Nanobody design against a Flammeovirga methyltransferase domain protein

The target is a methyltransferase type 12 domain-containing protein from Flammeovirga.

Target sequence: MRKNQFDYIAKIYDKLAYLVFGNKITYIQQRTFYRLPKEKKVLIIGGGTGKIIPYIEEQLQPNSLTFLDYSSTMIQLAQQVPYKGDIHYINDSYTSLFKQKETYDIIITNFFLDVLPSKALDTFVNDVNKLLNDNGYWVVSDFRIDPHPRKKLLHTSLHQLMVLFFKITANLENTQLPNYIQVIDATKKYKKRAIKYAYFDMMFTALYSKL

Starting nanobody, numbered sequentially along the chain: EVQLQASGGGLVQAGGSLRLSCAASGRTSSDGPVAWFRQAPGKEREFVTAIVPIIGFTSYTDSVKGRFTISRDNAKNTVYLEMNSLKPEDTAVYYCATVQSDYDDDTGYYRYDIYWGQGTQVTVSS

Predicted complex (target, then binder):
Amino acid sequence: MRKNQFDYIAKIYDKLAYLVFGNKITYIQQRTFYRLPKEKKVLIIGGGTGKIIPYIEEQLQPNSLTFLDYSSTMIQLAQQVPYKGDIHYINDSYTSLFKQKETYDIIITNFFLDVLPSKALDTFVNDVNKLLNDNGYWVVSDFRIDPHPRKKLLHTSLHQLMVLFFKITANLENTQLPNYIQVIDATKKYKKRAIKYAYFDMMFTALYSKL
Amino acid sequence: EVQLQASGGGLVQAGGSLRLSCAASGRTSSDGPVAWFRQAPGKEREFVTAIVPIIGFTSYTDSVKGRFTISRDNAKNTVYLEMNSLKPEDTAVYYCATVQSDYDDDTGYYRYDIYWGQGTQVTVSS
């Protein structure tokens, strides 16, 4: 597969995300970082182009940072983002982390859950718990549909546009949007410490601690 | 079920103009997004422009900005693409598409279905 095709797709993705959501998709991701401990082992699952990396460096100052993404194009773009500390890039599925027998103090998933098949969500939530150290934290940022009728119509319309763009341009399989907060809460394996909303409440970021 | 009818293509000289139409019928929401894609011979289908009527949002790929304008006539449930200053590079089959969402009572999740119109050929000669 040609390198230039992956670079082109990644650049289009950034432009489309900015055109639809502006800078809010990046800003929401870091809104709870001030509550997190510094100088810890940090894992990013599905880190994309790495736009979050400067915020992690500035606010978390990780002892180590592991950046995982399945897309080689995304890894290549993330490697271009400056980072002064210890960073390790993994171009693989997150399940490869179980072979390494490493656990993490902070796990970050930013707009990653929405690419999972709905039946894989429960397994992923449990897998994150296994990858977390005792007293570890999970930061989840993703989309939601507000139940209020006017917001619901707005949220579904914008999410429909995203499905149209990404399913056609990136050949994504996912055609459903779960209630992520409800799914995570139902496991009773996490305590929700904070939740913040952005972009007419269609985006959320939630801070969970491991129980 | 949603049915989309794309029309308005044709042959035009460089610098000319065309207006494409995408009319929707059947079970559809007038507030859902409508997008135009195009596919040139031997090329991948690419995004051209989209409109989200409820918020008045429009988006354009860089190569058509300032030349193409997307609009919606809600009374006719029809989306228009005004194409001006056409270039030979704009030659392609143009497709319109929309998405409908349904709430799935069994899962409690939203499900999305994509609907495509038939293509309309645009040919721009030198």

All structures here are computed, and each effect on binding is a prediction from the modelled interface rather than a measurement.

The first step is Asp31Tyr in the nanobody's CDR1, where aspartate lies against target Leu153 and hydrogen-bonds through its backbone to Ser157. Predicted binding is about the same, so the starting design remains the current lead. Tyrosine keeps these contacts, which suggests that they depend little on the side chain.

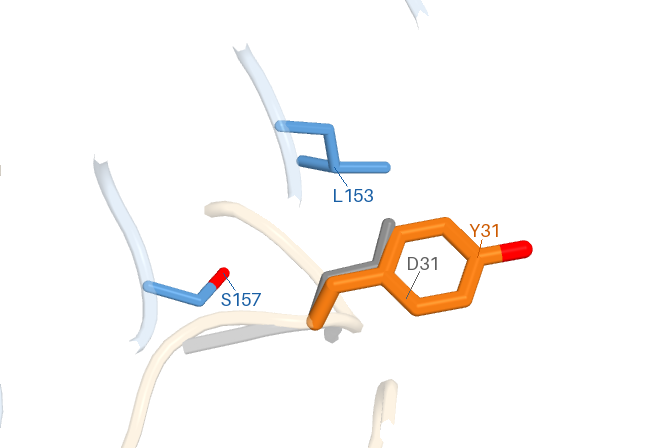
Asp31Tyr beside target Leu153 and Ser157, with the old side chain gray, the new one orange and target residues blue. Dashes in these pictures mark polar contacts in a single prediction; a bond that most other predictions lack is treated as absent in the text.

Phe57Leu replaces a CDR2 ring that touches target Val20 and Leu161. The variant ranks level with the current lead and is not kept. Leucine only grazes Leu161, and binder Tyr109 loses contact with target Gln176. The ring's packing thus seems dispensable.

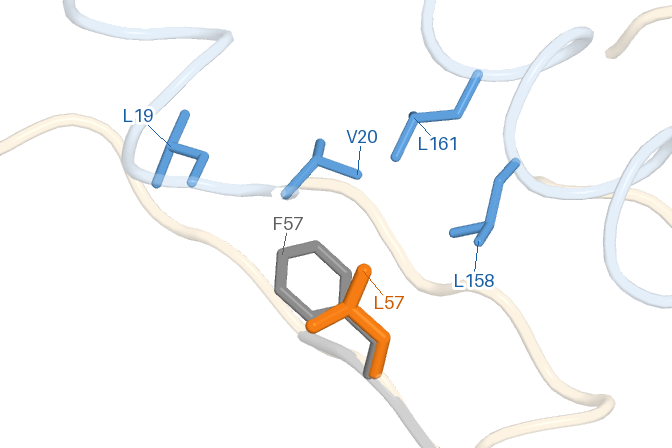
Phe57Leu with target Leu19, Val20, Leu158 and Leu161.

In CDR1, Pro33Arg changes a proline resting on target Gln160 and Leu161. Predicted binding is far weaker, and proline stays. The variant cannot be placed reliably on the target, so no contacts explain the loss, though a long, charged side chain may not fit where compact proline does.

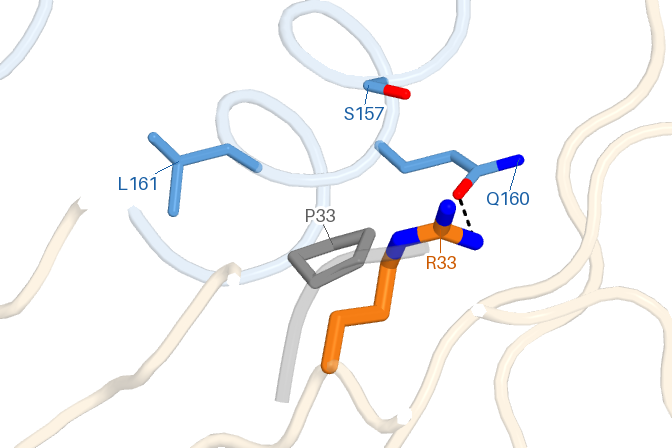
Pro33Arg with target Ser157, Gln160 and Leu161.

Tyr110Ile alters CDR3, where tyrosine contacts target Ile145 and Thr156 and shares a backbone hydrogen bond with Leu177. The ranking is essentially unchanged, and the substitution is set aside. Isoleucine retains Ile145 and the backbone bond but loses Thr156, so an aromatic ring appears unnecessary here.

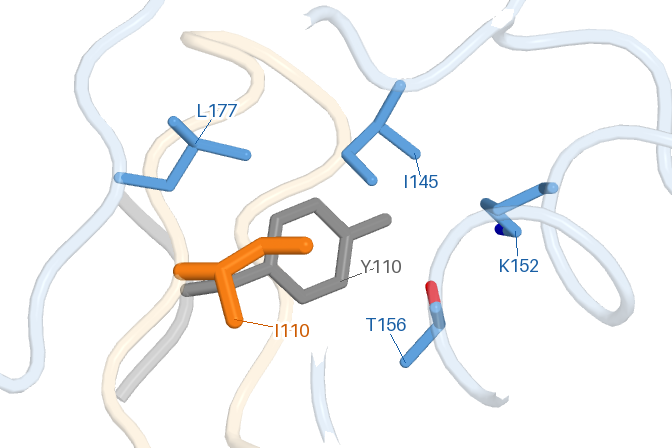
Tyr110Ile with target Ile145, Lys152, Thr156 and Leu177.

Further along CDR3, Ile114Phe replaces a side chain that meets target Val163 and Lys167. It is predicted to strengthen binding, and this variant becomes the current lead. Phenylalanine keeps those partners and adds Leu164, while binder Trp116 shifts from target Ile168 to Lys167. The broader ring probably covers more of this largely nonpolar helix face.

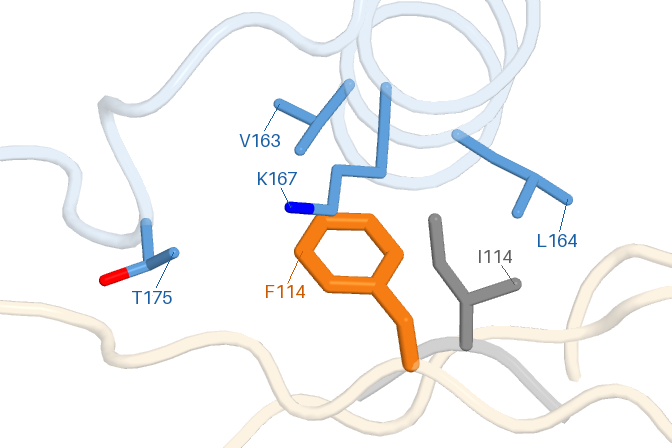
Ile114Phe with target Val163, Leu164, Lys167 and Thr175.

Val52Thr changes a CDR2 valine seated against target Ser157 and Leu161. The variant is predicted to bind more weakly and is dropped. Threonine makes only marginal contact with either residue, although binder Trp116 regains target Ile168. Since the two side chains are similar in shape, the likely cost is trading a methyl for a polar hydroxyl beside a leucine.

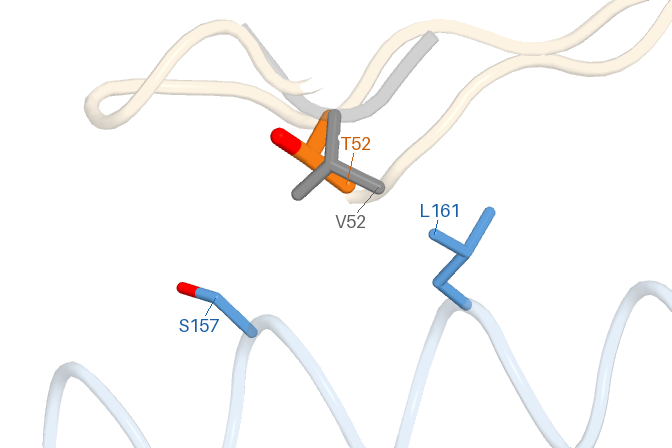
Val52Thr with target Ser157 and Leu161.

The next step is Tyr112Arg in CDR3. The tyrosine hydrogen-bonds to target His159, pairs its backbone with Thr175, and packs among these residues, Gln160, Val163, Gln176 and Leu177. The substitution ranks far worse and is discarded. No dependable binding geometry emerges, but flexible, charged arginine plausibly cannot replace a flat ring between the target's helix and loop.

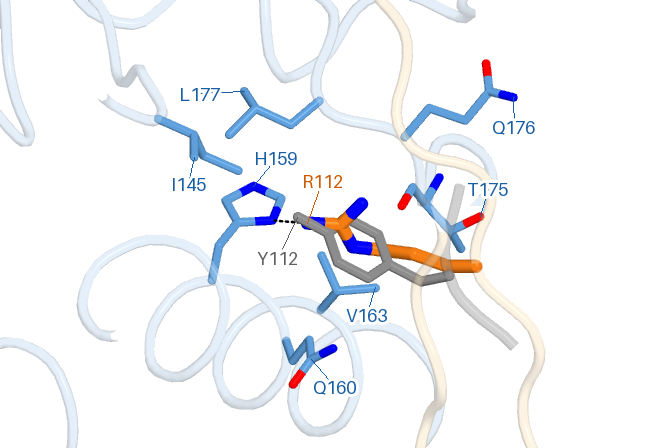
Tyr112Arg with target residues including His159, Val163 and Thr175.

Tyr110Asn replaces the tyrosine that, in the current lead, touches target Ile145, Lys152 and Thr156 and bonds to the Leu177 backbone. It is predicted to impair binding greatly and is not carried forward. The modelled complex is too uncertain to read. Because isoleucine is tolerated here, a reasonable inference is that small, polar asparagine offers too little nonpolar surface.

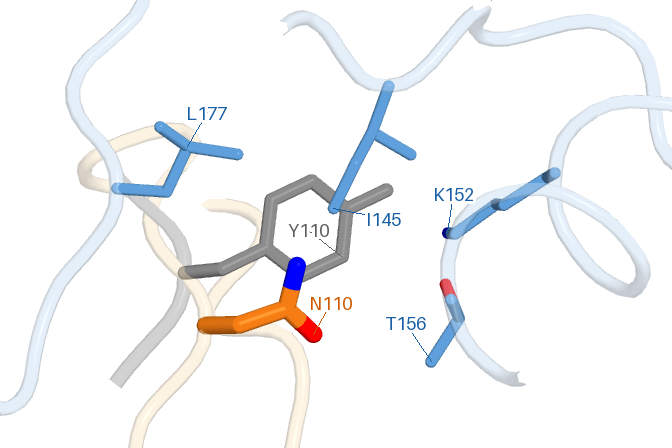
Tyr110Asn with target Ile145, Lys152, Thr156 and Leu177.

Gly108Leu adds a side chain to a CDR3 position that only brushes target Asn179. Predicted binding holds roughly steady, and glycine stays. Leucine forms a backbone hydrogen bond with Asn179 and reaches Gln182 and Val183. However, binder Tyr109, Tyr110 and Tyr112 lose target Val183, Thr156 and Leu177, respectively, so gains and losses along the loop may cancel.

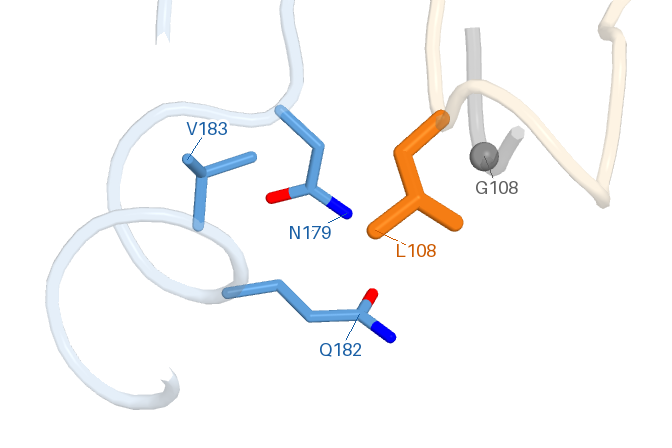
Gly108Leu with target Asn179, Gln182 and Val183.

In CDR2, Ser59Phe replaces a serine with no consistent target contact. The variant ranks about the same, leaving the current lead in place. The new ring meets target Leu161, and binder Phe37 and Trp116 gain contacts, but binder Phe57 loses Leu161 and Tyr109 loses target Val183. One ring may simply be taking over from another.

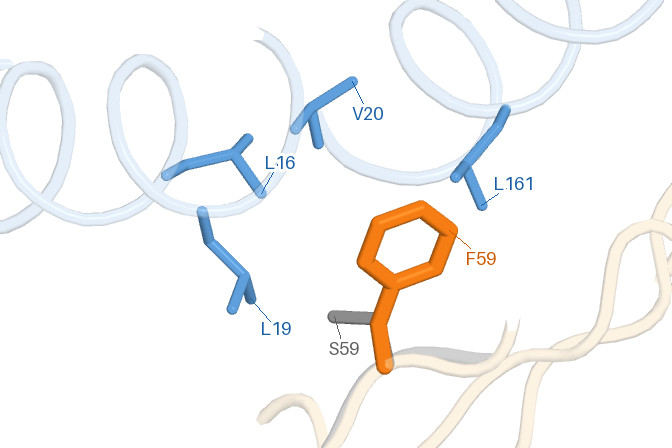
Ser59Phe with target Leu16, Leu19, Val20 and Leu161.

Pro33Asn revisits the CDR1 proline, now in contact with target Gln160, Leu161 and Leu164. Predicted binding is weaker, so proline is retained. Asparagine hydrogen-bonds to Gln160 but gives up proline's packing. Elsewhere, binder Phe37, Ala50 and Ala97 gain contacts, while Trp116 loses target Lys167. Together with the arginine result, this suggests that proline's compact nonpolar ring, or its rigidity, is worth more than a polar bond.

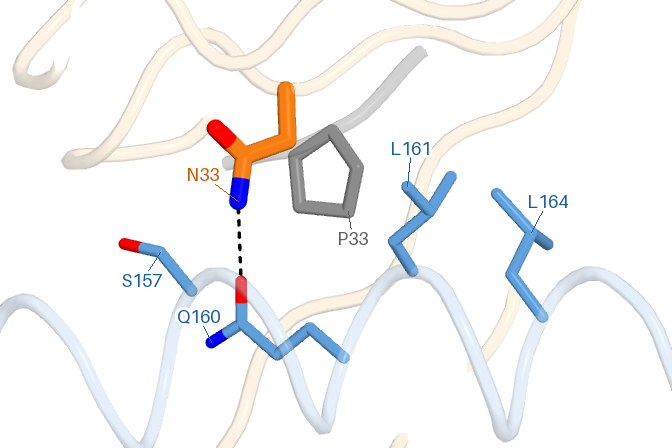
Pro33Asn with target Ser157, Gln160, Leu161 and Leu164.

Tyr110Leu again replaces the tyrosine that lies against target Ile145, Lys152 and Thr156 and pairs with the Leu177 backbone. This variant is predicted to bind far more tightly and becomes the current lead. Leucine keeps Ile145, Thr156 and the backbone bond, and exchanges Lys152 for His159. Binder Tyr103 now touches target Ile145 and Lys152, and binder Asp105 forms a salt bridge with that lysine. Meanwhile, binder Tyr112 loses its hydrogen bond to His159 and its packing with Gln160 and Leu177. Leucine probably fills the site while leaving room for the rest of CDR3 to close in. Isoleucine, which branches nearer the backbone, gives no such gain, so shape seems to matter as well as hydrophobicity.

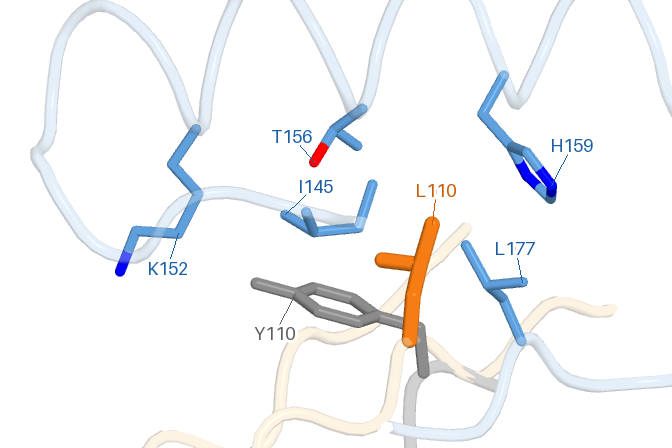
Tyr110Leu with target Ile145, Lys152, Thr156, His159 and Leu177.

Tyr112Phe removes the hydroxyl from a residue that now contacts target His159, Val163 and Asn174 through Gln176, with hydrogen bonds to the backbones of Thr175 and Gln176. The substitution is predicted to weaken binding and is not adopted. Phenylalanine still packs extensively and keeps the Thr175 backbone pairing, but the bond to Gln176 is gone. The site therefore appears to use both the ring and its hydroxyl.

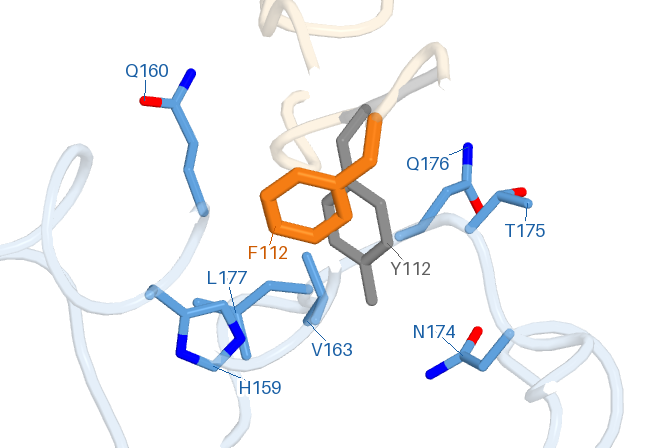
Tyr112Phe with target residues including His159, Val163, Thr175 and Gln176.

Phe57His changes the CDR2 ring whose only target partner at this point is Leu161. The variant ranks better and takes over as the current lead. Histidine scarcely reaches Leu161, so the contacts do not explain the gain. A more polar residue may suit this lightly engaged position, which would fit the neutral result with leucine.

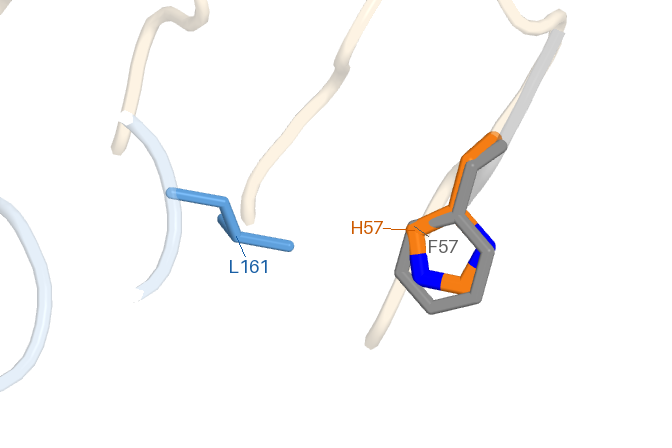
Phe57His with target Leu161.

Leu110Phe puts a ring where leucine touches target Ile145, Thr156 and His159 and bonds to the Leu177 backbone. Predicted binding is much weaker, and leucine stays. Phenylalanine keeps Ile145 and the backbone bond but trades Thr156 and His159 for Lys152. The binder also loses the Asp105 salt bridge, Tyr103's contact with Ile145 and Thr107's hydrogen bond to target Asn179. Gains at binder Ile55, Val99 and Tyr112 apparently do not compensate. Like tyrosine, this ring may obstruct the loop's approach to Lys152.

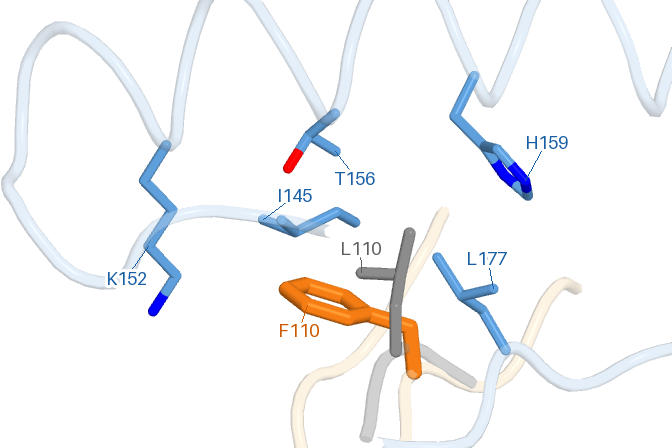
Leu110Phe with target Ile145, Lys152, Thr156, His159 and Leu177.

The best design overall is Phe57His/Tyr110Leu/Ile114Phe. It ranks far better than the start, and its interface is predicted with confidence.

Final sequence: EVQLQASGGGLVQAGGSLRLSCAASGRTSSDGPVAWFRQAPGKEREFVTAIVPIIGHTSYTDSVKGRFTISRDNAKNTVYLEMNSLKPEDTAVYYCATVQSDYDDDTGYLRYDFYWGQGTQVTVSS

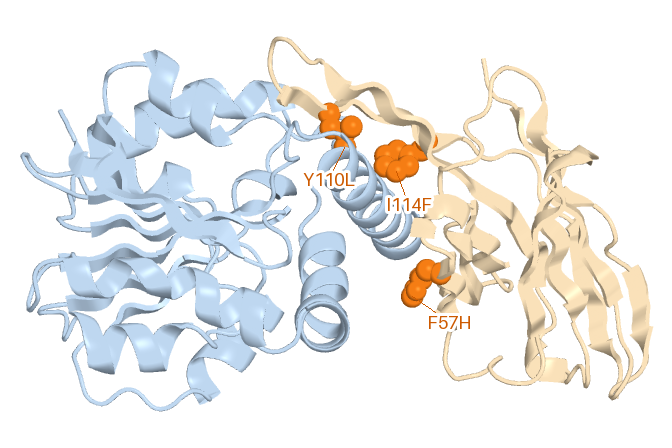
The final complex, with the target pale blue, the binder pale orange and side chains that differ from the start as orange spheres.

The predictions favor a binder that covers the target's helical surface from Lys152 to Ile168 and pairs its CDR3 backbone with the loop at Thr175 and Leu177. In CDR3, they favor leucine at 110, tyrosine with its hydroxyl at 112, and phenylalanine at 114. Binder Tyr103 and Asp105 engage target Lys152, and framework Phe37 and Phe47 cover target Ile168 and Phe165, though no substitution tests these directly. Near target Leu161, the predictions prefer compact nonpolar binder residues, proline at 33 and valine at 52, while histidine suits position 57.

The choices to avoid, by these predictions, are arginine or asparagine at 33, threonine at 52, asparagine or an aromatic ring at 110, and arginine or phenylalanine at 112. Extra bulk at 31, 59 or 108 brings no predicted benefit, and any new contact has to be weighed against those its neighbors lose.